The target is a hydrophobin from Mucor.

Target sequence: MLIKTALISAFVSVASASTCLWSKRCYGIAYGAGYVCGQEYPDGGRPSGKKRACDGFALYGYECCGVTKAITNECKWSYCAGLTIGGQTTCNDYGADWKYNGVYSGADCGVFSGTAKVQCCKVQSY

Starting minibinder sequence: QSKEEKYYEMFIKALEKNLKEFIKYMKEAYKKYQEKASKASSSEEKEEAFDEFIYQADLHVHNHLQLIELHLSQFISLVKKALQ

Structure prediction before any mutation:
Amino acid sequence: MLIKTALISAFVSVASASTCLWSKRCYGIAYGAGYVCGQEYPDGGRPSGKKRACDGFALYGYECCGVTKAITNECKWSYCAGLTIGGQTTCNDYGADWKYNGVYSGADCGVFSGTAKVQCCKVQSY
Amino acid sequence: QSKEEKYYEMFIKALEKNLKEFIKYMKEAYKKYQEKASKASSSEEKEEAFDEFIYQADLHVHNHLQLIELHLSQFISLVKKALQ
Repeated sequence: MLIKTALISAFVSVASASTCLWSKRCYGIAYGAGYVCGQEYPDGGRPSGKKRACDGFALYGYECCGVTKAITNECKWSYCAGLTIGGQTTCNDYGADWKYNGVYSGADCGVFSGTAKVQCCKVQSY
Repeated sequence: QSKEEKYYEMFIKALEKNLKEFIKYMKEAYKKYQEKASKASSSEEKEEAFDEFIYQADLHVHNHLQLIELHLSQFISLVKKALQ
């Protein structure tokens, strides 16, 4: 009886505080949920433990909870930059509040150059 | 030499370059781990150094896979155009 009352109070507190968002991209076997949630939701994003299959072999999306900042729709394209260094390295040129959302385009960059424009989106606190 | 054969050669060269860079970055990440682990005074510090290596290795794999996707998409697009 008394244990249920304490658990209900803690249960309600956890349920009301959690903000969870699915990862925007699907990820291969080289990625863990912790890496994915930290990358897509850098301020507090932690894996819930849920994942879902995407179209394709061994590709997954991950549910990320505890998000205190979220990527907004305020996005801009970078210059042509090497993907070897990672899209977030490129987005860092615009400041700490700009996150690579995983979208890239090689259309205006040299063919087979290893370069692409990456999409950098502003994050917003709540 | 046909356009298709030329595009295939360019694509393979791009894959070879990407692989060499991937191996270079992976070797560099592991070397940094070895340096930190050799200076560590506890098993916890060694584990932290190895966790950093895992993070960097995951990043390099992610970057390498994006490069493969980019160059494959470019190759497919060029060959489809040449076959028209």

All structures and changes in binding described here are computational predictions, and none has been checked by measurement.

The first mutant makes the binder substitutions E47S, Y55F and L65Y, all in helix 2. Y55 grazes the target's Y35 and Q39, while E47 and L65 have no lasting contact. The mutant scores about level with the starting design, which remains the template, the best design so far. F55 rests on target G34 and Y65 brushes target Y31. Gains and losses elsewhere in the interface may cancel out.

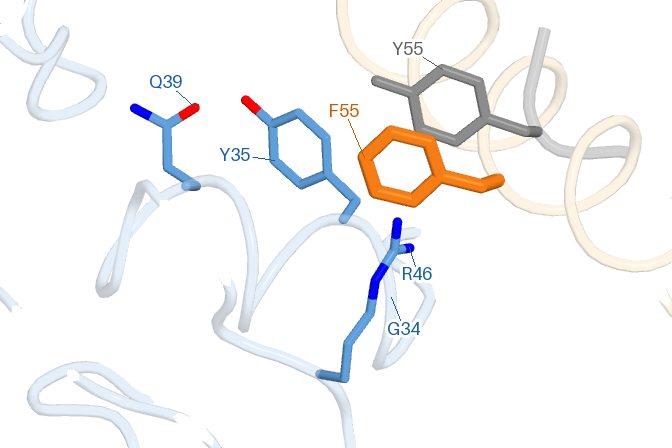
Y55F near target G34, Y35 and Q39, with the old side chain in gray, the new one in orange and target residues in blue. Here and below, any dashes link polar atoms that lie close in one sampled model; the description keeps to bonds found in a majority of the models.

Next come Q66R, H71Y and L78G in helix 2. Q66 hydrogen-bonds to target Y100 and lies against Y100 and Y104. H71 and L78 both touch target F112, and H71 also bonds to the target backbone at G114. The predicted effect is negative. The binder shifts, and although Y71 keeps the backbone bond, R66 loses Y100 and G78 loses F112. Arginine may fit poorly where glutamine bonded, and glycine has no side chain to cover an aromatic ring.

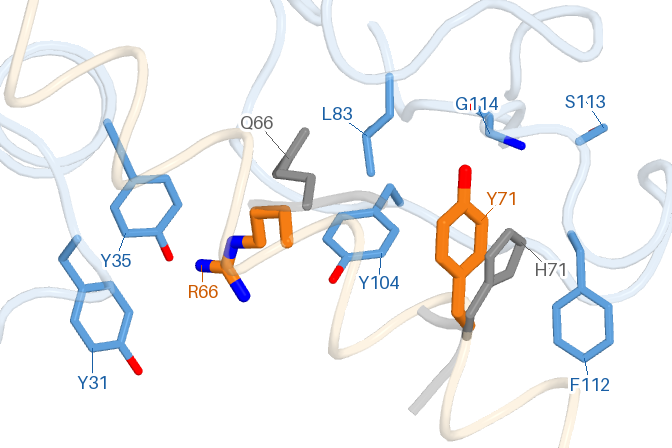
Q66R and H71Y with target L83, Y104, F112 and G114.

Another helix 2 mutant combines H62Q, L67Q, H71L and K81E. H62 touches target Y31, L67 sits against target L83, T84 and G114, H71 engages F112 and the G114 backbone, and K81 is off the interface. This mutant comes out ahead in the prediction and becomes the template. Q62 reaches target Y35 as well as Y31, L71 stays on F112, and E81 makes no contact. Q67 keeps the leucine's packing and takes over the hydrogen bond to G114. Moving that polar role to position 67 plausibly allows a more hydrophobic setting for F112, though no substitution can be credited alone.

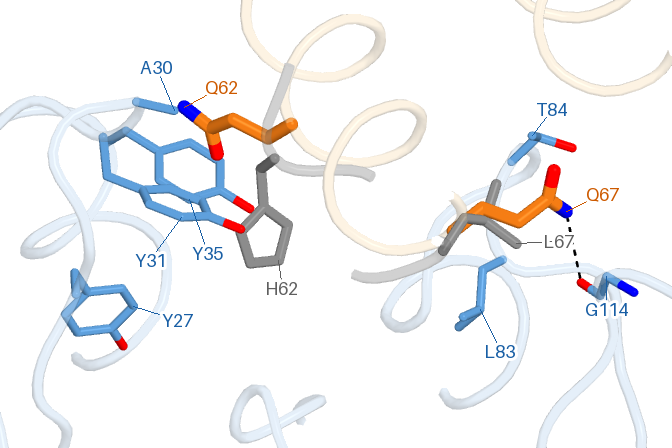
L67Q and H62Q with target Y31, Y35, L83, T84 and G114.

The new template receives Y25N, Q62H and Q74N. Y25, in helix 1, leans on target T84, and Q62 on Y31 and Y35. Q74 lies against target V111 and F112 and bonds to the F112 backbone. The mutant scores far below the template, and no reliable bound structure emerges. Since the starting design accommodates H62, the likelier causes are the lost ring at 25 or an asparagine too short to reach from 74.

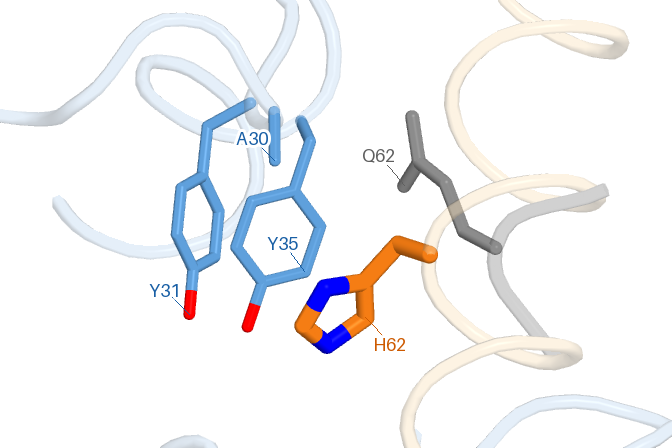
Q62H beside target A30, Y31 and Y35.

Q67H, L70Y, Q74W and L78I run along one face of helix 2. Q67 and Q74 bond to the target backbone, L70 nestles among target L83, Y104 and G114, and L78 touches F112. The set is predicted to be severely damaging, and the binder cannot be placed with confidence. The larger rings may crowd the interface while removing the glutamines' hydrogen bonds.

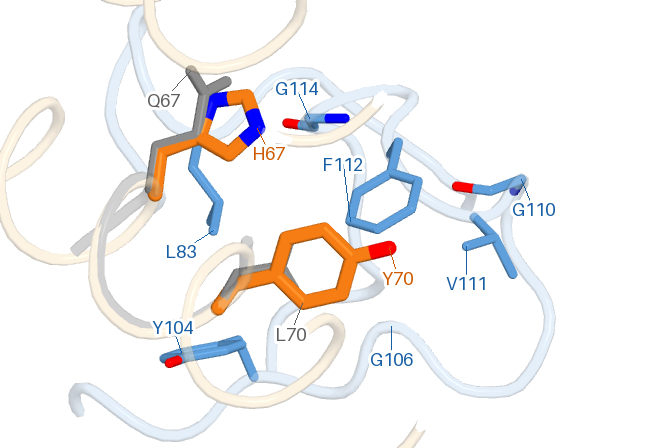
L70Y and Q67H, overlaid on the template's pose, with target L83, Y104, F112 and G114.

The next mutant carries E21Y, N63Y and Q74V. E21 in helix 1 hydrogen-bonds to target T84, N63 in helix 2 to the T84 backbone, and Q74 to the F112 backbone. It comes out far behind in the prediction, with no dependable complex to inspect. Each substitution replaces a hydrogen-bonding side chain with a very different shape, which probably breaks the fit to the target's loops.

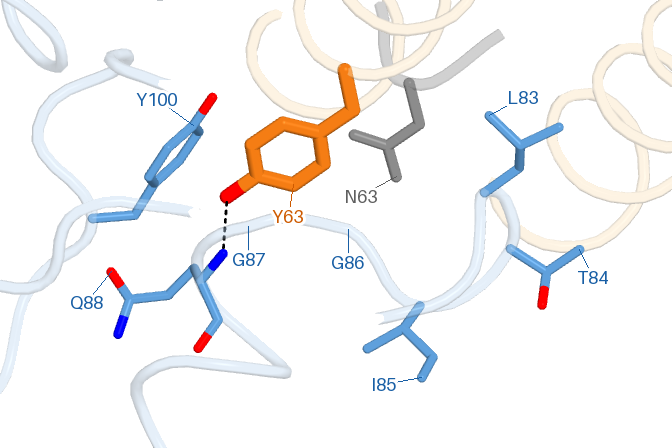
N63Y with target T84, I85, G86 and Y100.

A14W, Y25W and Q67D involve both helices. A14 in helix 1 touches target F112, Y25 touches T84, and Q67 bonds to the G114 backbone. The predicted effect is strongly negative, and the binding geometry is left uncertain. The tryptophans may be too bulky, and aspartate brings a charge near target L83 while being unable to donate a hydrogen bond as glutamine can.

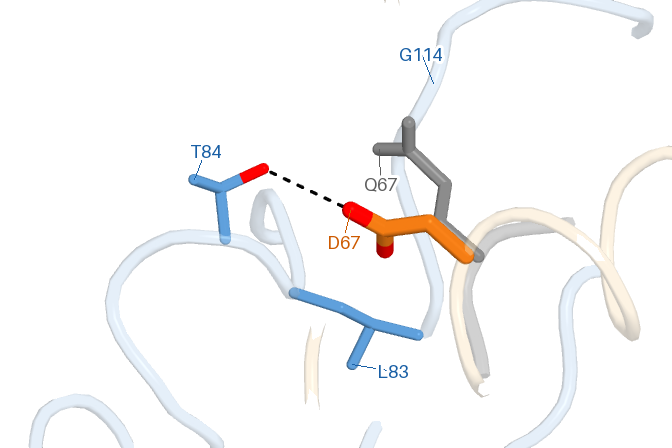
Q67D among target L83, T84 and G114.

The single substitution I23E changes a helix 1 residue with no lasting target contact. It scores above the template and is carried forward. E23 does not engage the target either, although binder H64 now packs against T84 in place of E21. The contacts do not explain the gain; glutamate may simply suit this part of the helix better than a branched hydrophobic residue.

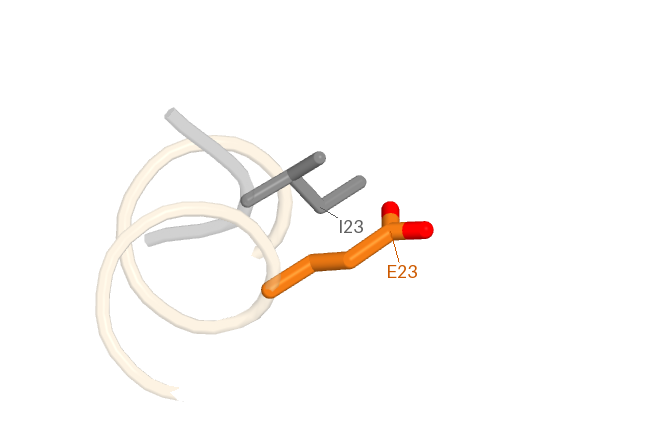
I23E on the binder, with no target residue close enough to draw.

M10I, Y25A, Q67F and L70N follow. M10 in helix 1 touches target F112, Y25 touches T84, and Q67 and L70 both lie against L83 and G114. The mutant falls far below the template and yields no trustworthy placement. A hydrophobic ring at 67 and a polar amide at 70 reverse the template's chemistry, a plausible mismatch for this patch.

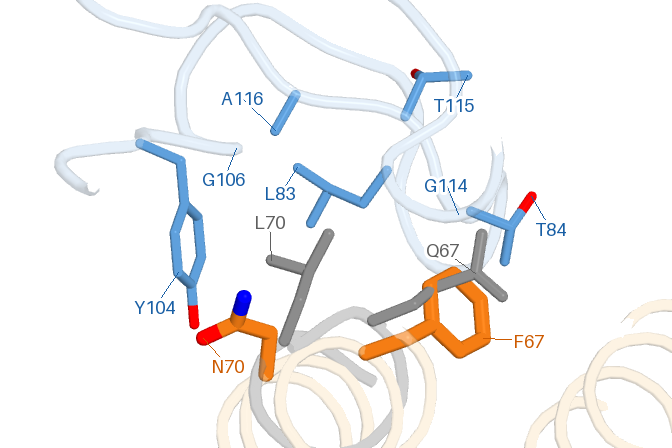
L70N and Q67F, overlaid on the template's pose, with target L83, T84, Y104 and G114.

In the mutant with N18Q, L59Q and F75Y, the original N18 in helix 1 grazes target T84, while in helix 2 L59 is off the interface and F75 meets F112. The combination is predicted to be highly damaging. Q18 still only grazes T84, Q59 makes no contact and Y75 stays on F112, but binder H64 loses T84 and L70 loses G114. These small changes hardly explain so large a drop, though a hydroxyl may be unwelcome in the cluster around F112.

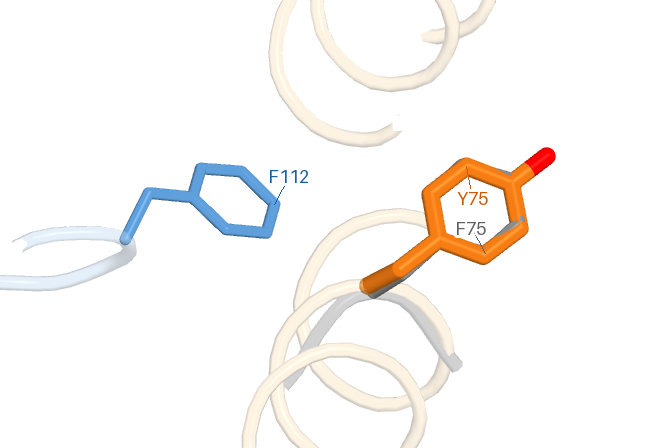
F75Y beside target F112, with the template overlaid on the mutant's pose.

F22Y adds a hydroxyl to a helix 1 residue that does not engage the target. It comes out behind in the prediction. Y22 also stays off the interface, and packing against target T84 passes from binder H64 back to E21. The cause is unclear, but the hydroxyl could disturb the binder's own packing.

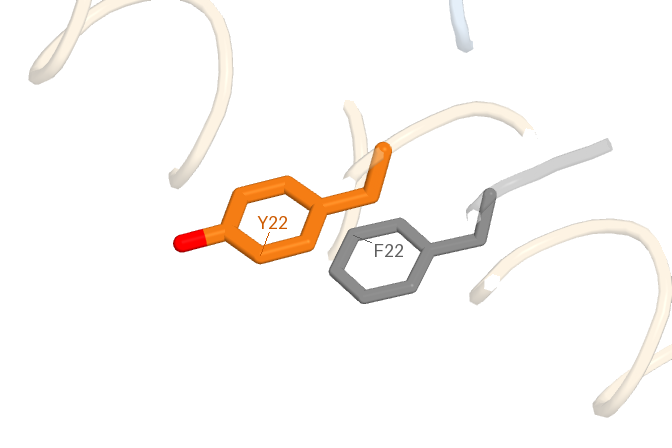
F22Y on the binder, with no target residue within drawing range.

E9K, Y25L, H64F and L78R are tried together. E9 in helix 1 has no target partner, Y25 and H64 rest on target T84, and L78 on F112. The mutant scores far below the template. K9 stays clear, L25 keeps T84, F64 only skims it, and R78 touches V111 and F112. Despite some new contacts elsewhere, binder F11 loses F112 and E21 loses its bond to T84. A charge beside the hydrophobic V111 and F112 may contribute to the loss.

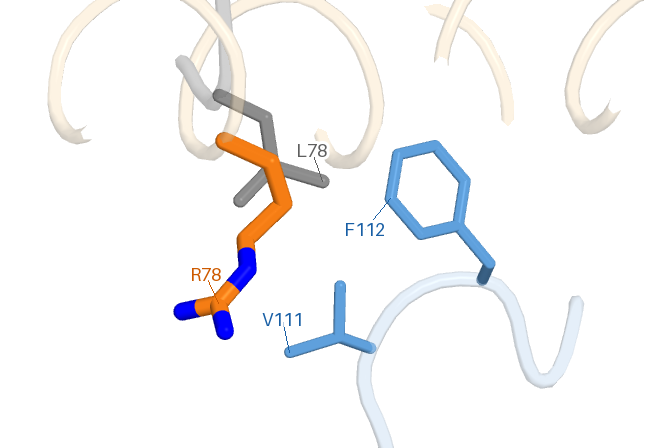
L78R with target V111 and F112, the template overlaid on the mutant's pose.

The following mutant has E21K, D51L and Q66F. E21 bonds to target T84, D51 in helix 2 makes no contact, and Q66 bonds to target Y100 and the G102 backbone. Its predicted effect is sharply negative, with no convincing bound arrangement. Phenylalanine cannot reproduce the hydrogen bonds of Q66, and the charge reversal at 21 may add to the cost.

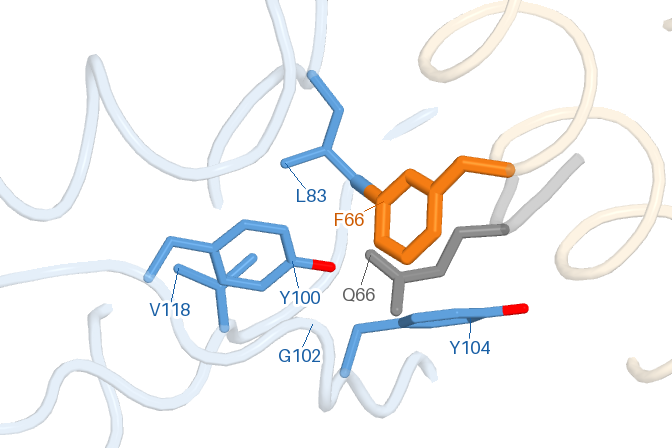
Q66F with target L83, Y100, G102 and Y104.

D51S, D58G, L59V and L70F all fall in helix 2, and of the old residues only L70 touches the target, at L83, Y104 and G114. This mutant comes out far behind in the prediction. F70 keeps those partners and adds target G106, T115 and A116, while the binder shifts. More contact need not mean a better fit: the ring may push the helix out of place, and glycine and valine may weaken the helix itself.

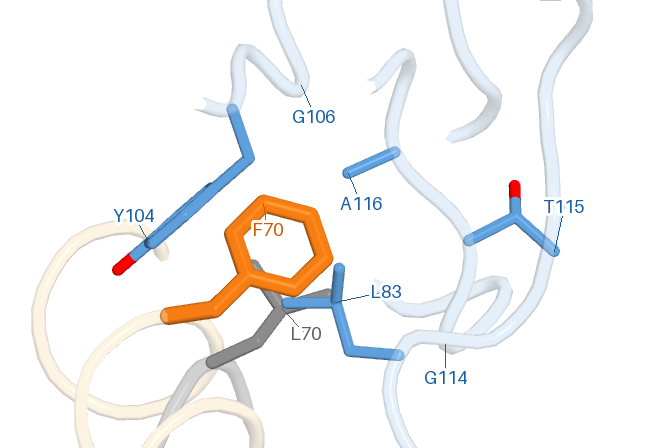
L70F with target L83, Y104, G106, G114, T115 and A116.

N63I, Q66V and Q74L exchange amides for aliphatic side chains. In the template, N63 lies against target T84 and G86, Q66 bonds to Y100 and G102, and Q74 bonds to F112. The exchange is predicted to be very damaging, and the binder finds no well-defined position. Added hydrophobicity apparently cannot make up for directional hydrogen bonds here.

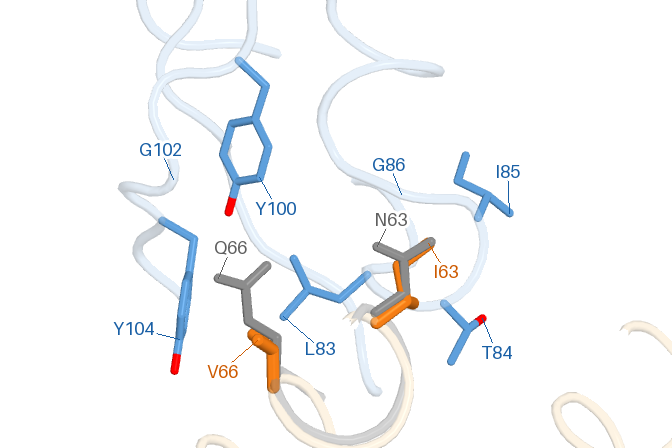
Q66V and N63I, overlaid on the template's pose, with target T84, G86, Y100, G102 and Y104.

Another mutant joins Y55D, N63L, Q66W and Q67H. Y55 has no lasting contact in this template, N63 touches target T84 and G86, Q66 bonds to Y100 and G102, and Q67 to G114. It scores far below the template, and its bound structure is unresolved. Loss of the central amides, together with the bulk of tryptophan, is the likely reason.

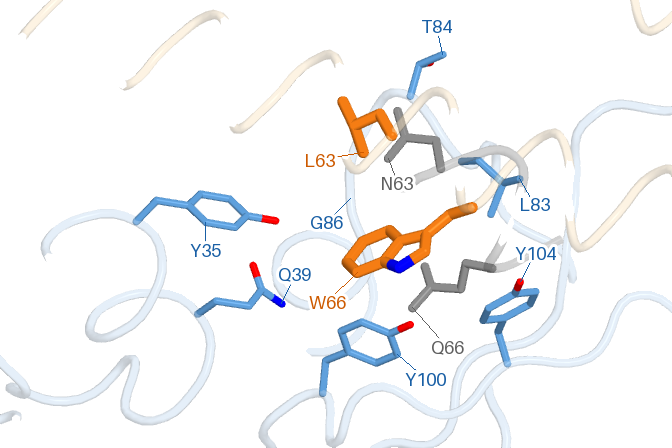
Q66W and N63L with target T84, G86, Y100 and Y104.

M10E, N18Q and H64I come next. M10 touches target F112, N18 grazes T84, and H64 rests on T84. The set is predicted to be advantageous and becomes the template. E10 still lies against F112, Q18 hydrogen-bonds to T84, and I64 only brushes it. Binder Y25 and N63 gain contacts with target I85, while the E21 bond to T84 is among the contacts lost. Glutamine's longer reach may help, but N18Q also appears in an earlier losing mutant without forming this bond, so its value seems to depend on the other substitutions.

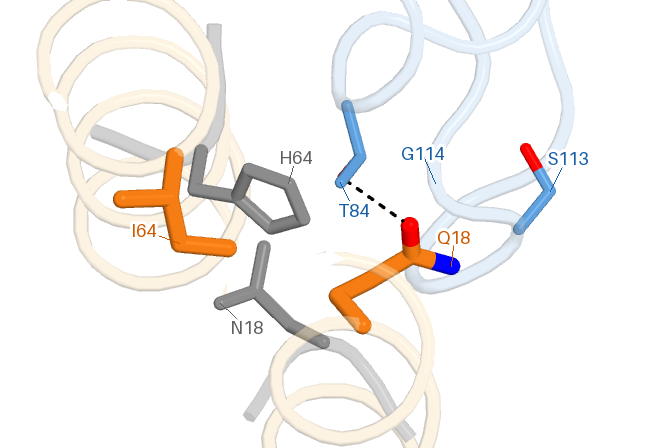
N18Q and H64I with target T84, S113 and G114.

This mutant is the best design overall and scores far above the start, with a confidently predicted interface. It carries M10E, N18Q, I23E, H62Q, H64I, L67Q, H71L and K81E.

Final sequence: QSKEEKYYEEFIKALEKQLKEFEKYMKEAYKKYQEKASKASSSEEKEEAFDEFIYQADLHVQNILQQIELLLSQFISLVKEALQ

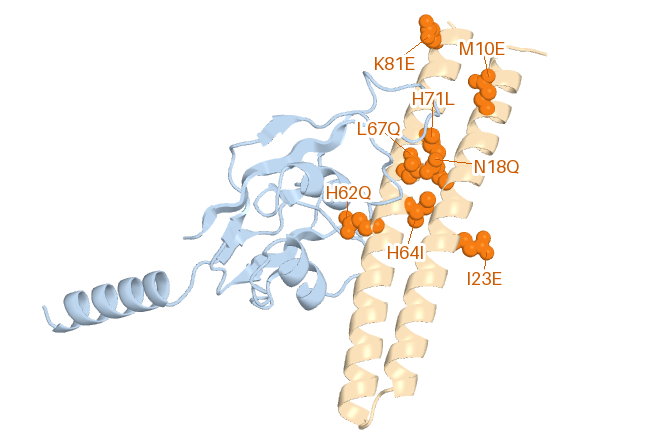
The final complex, with the target in pale blue, the binder in pale orange and the side chains that differ from the start as orange spheres.

The predictions favor a binder that surrounds target F112 with mostly hydrophobic side chains, here F11, A14, L71, F75 and L78, joined by E10. They also favor a medium-sized aliphatic residue, L70, against target L83 and Y104, and retain binder Y25 against T84 and I85.

Around this packing, they favor neutral amides of the right length. Binder Q66 bonds to target Y100 and the G102 backbone, Q67 to T84 and the G114 backbone, Q74 to the F112 backbone, N63 to the I85 backbone, and Q18 to T84. Every mutant that replaces N63, Q66, Q67 or Q74 comes out behind, though always alongside other substitutions, so the pattern is firmer than the case for any one position. The predictions argue against trading these amides for hydrophobic or charged residues, putting large rings at 66, 67, 70 or 74, and placing glycine or arginine at 78. Positions off the interface deserve attention too, with glutamate favored over isoleucine at 23 and phenylalanine over tyrosine at 22.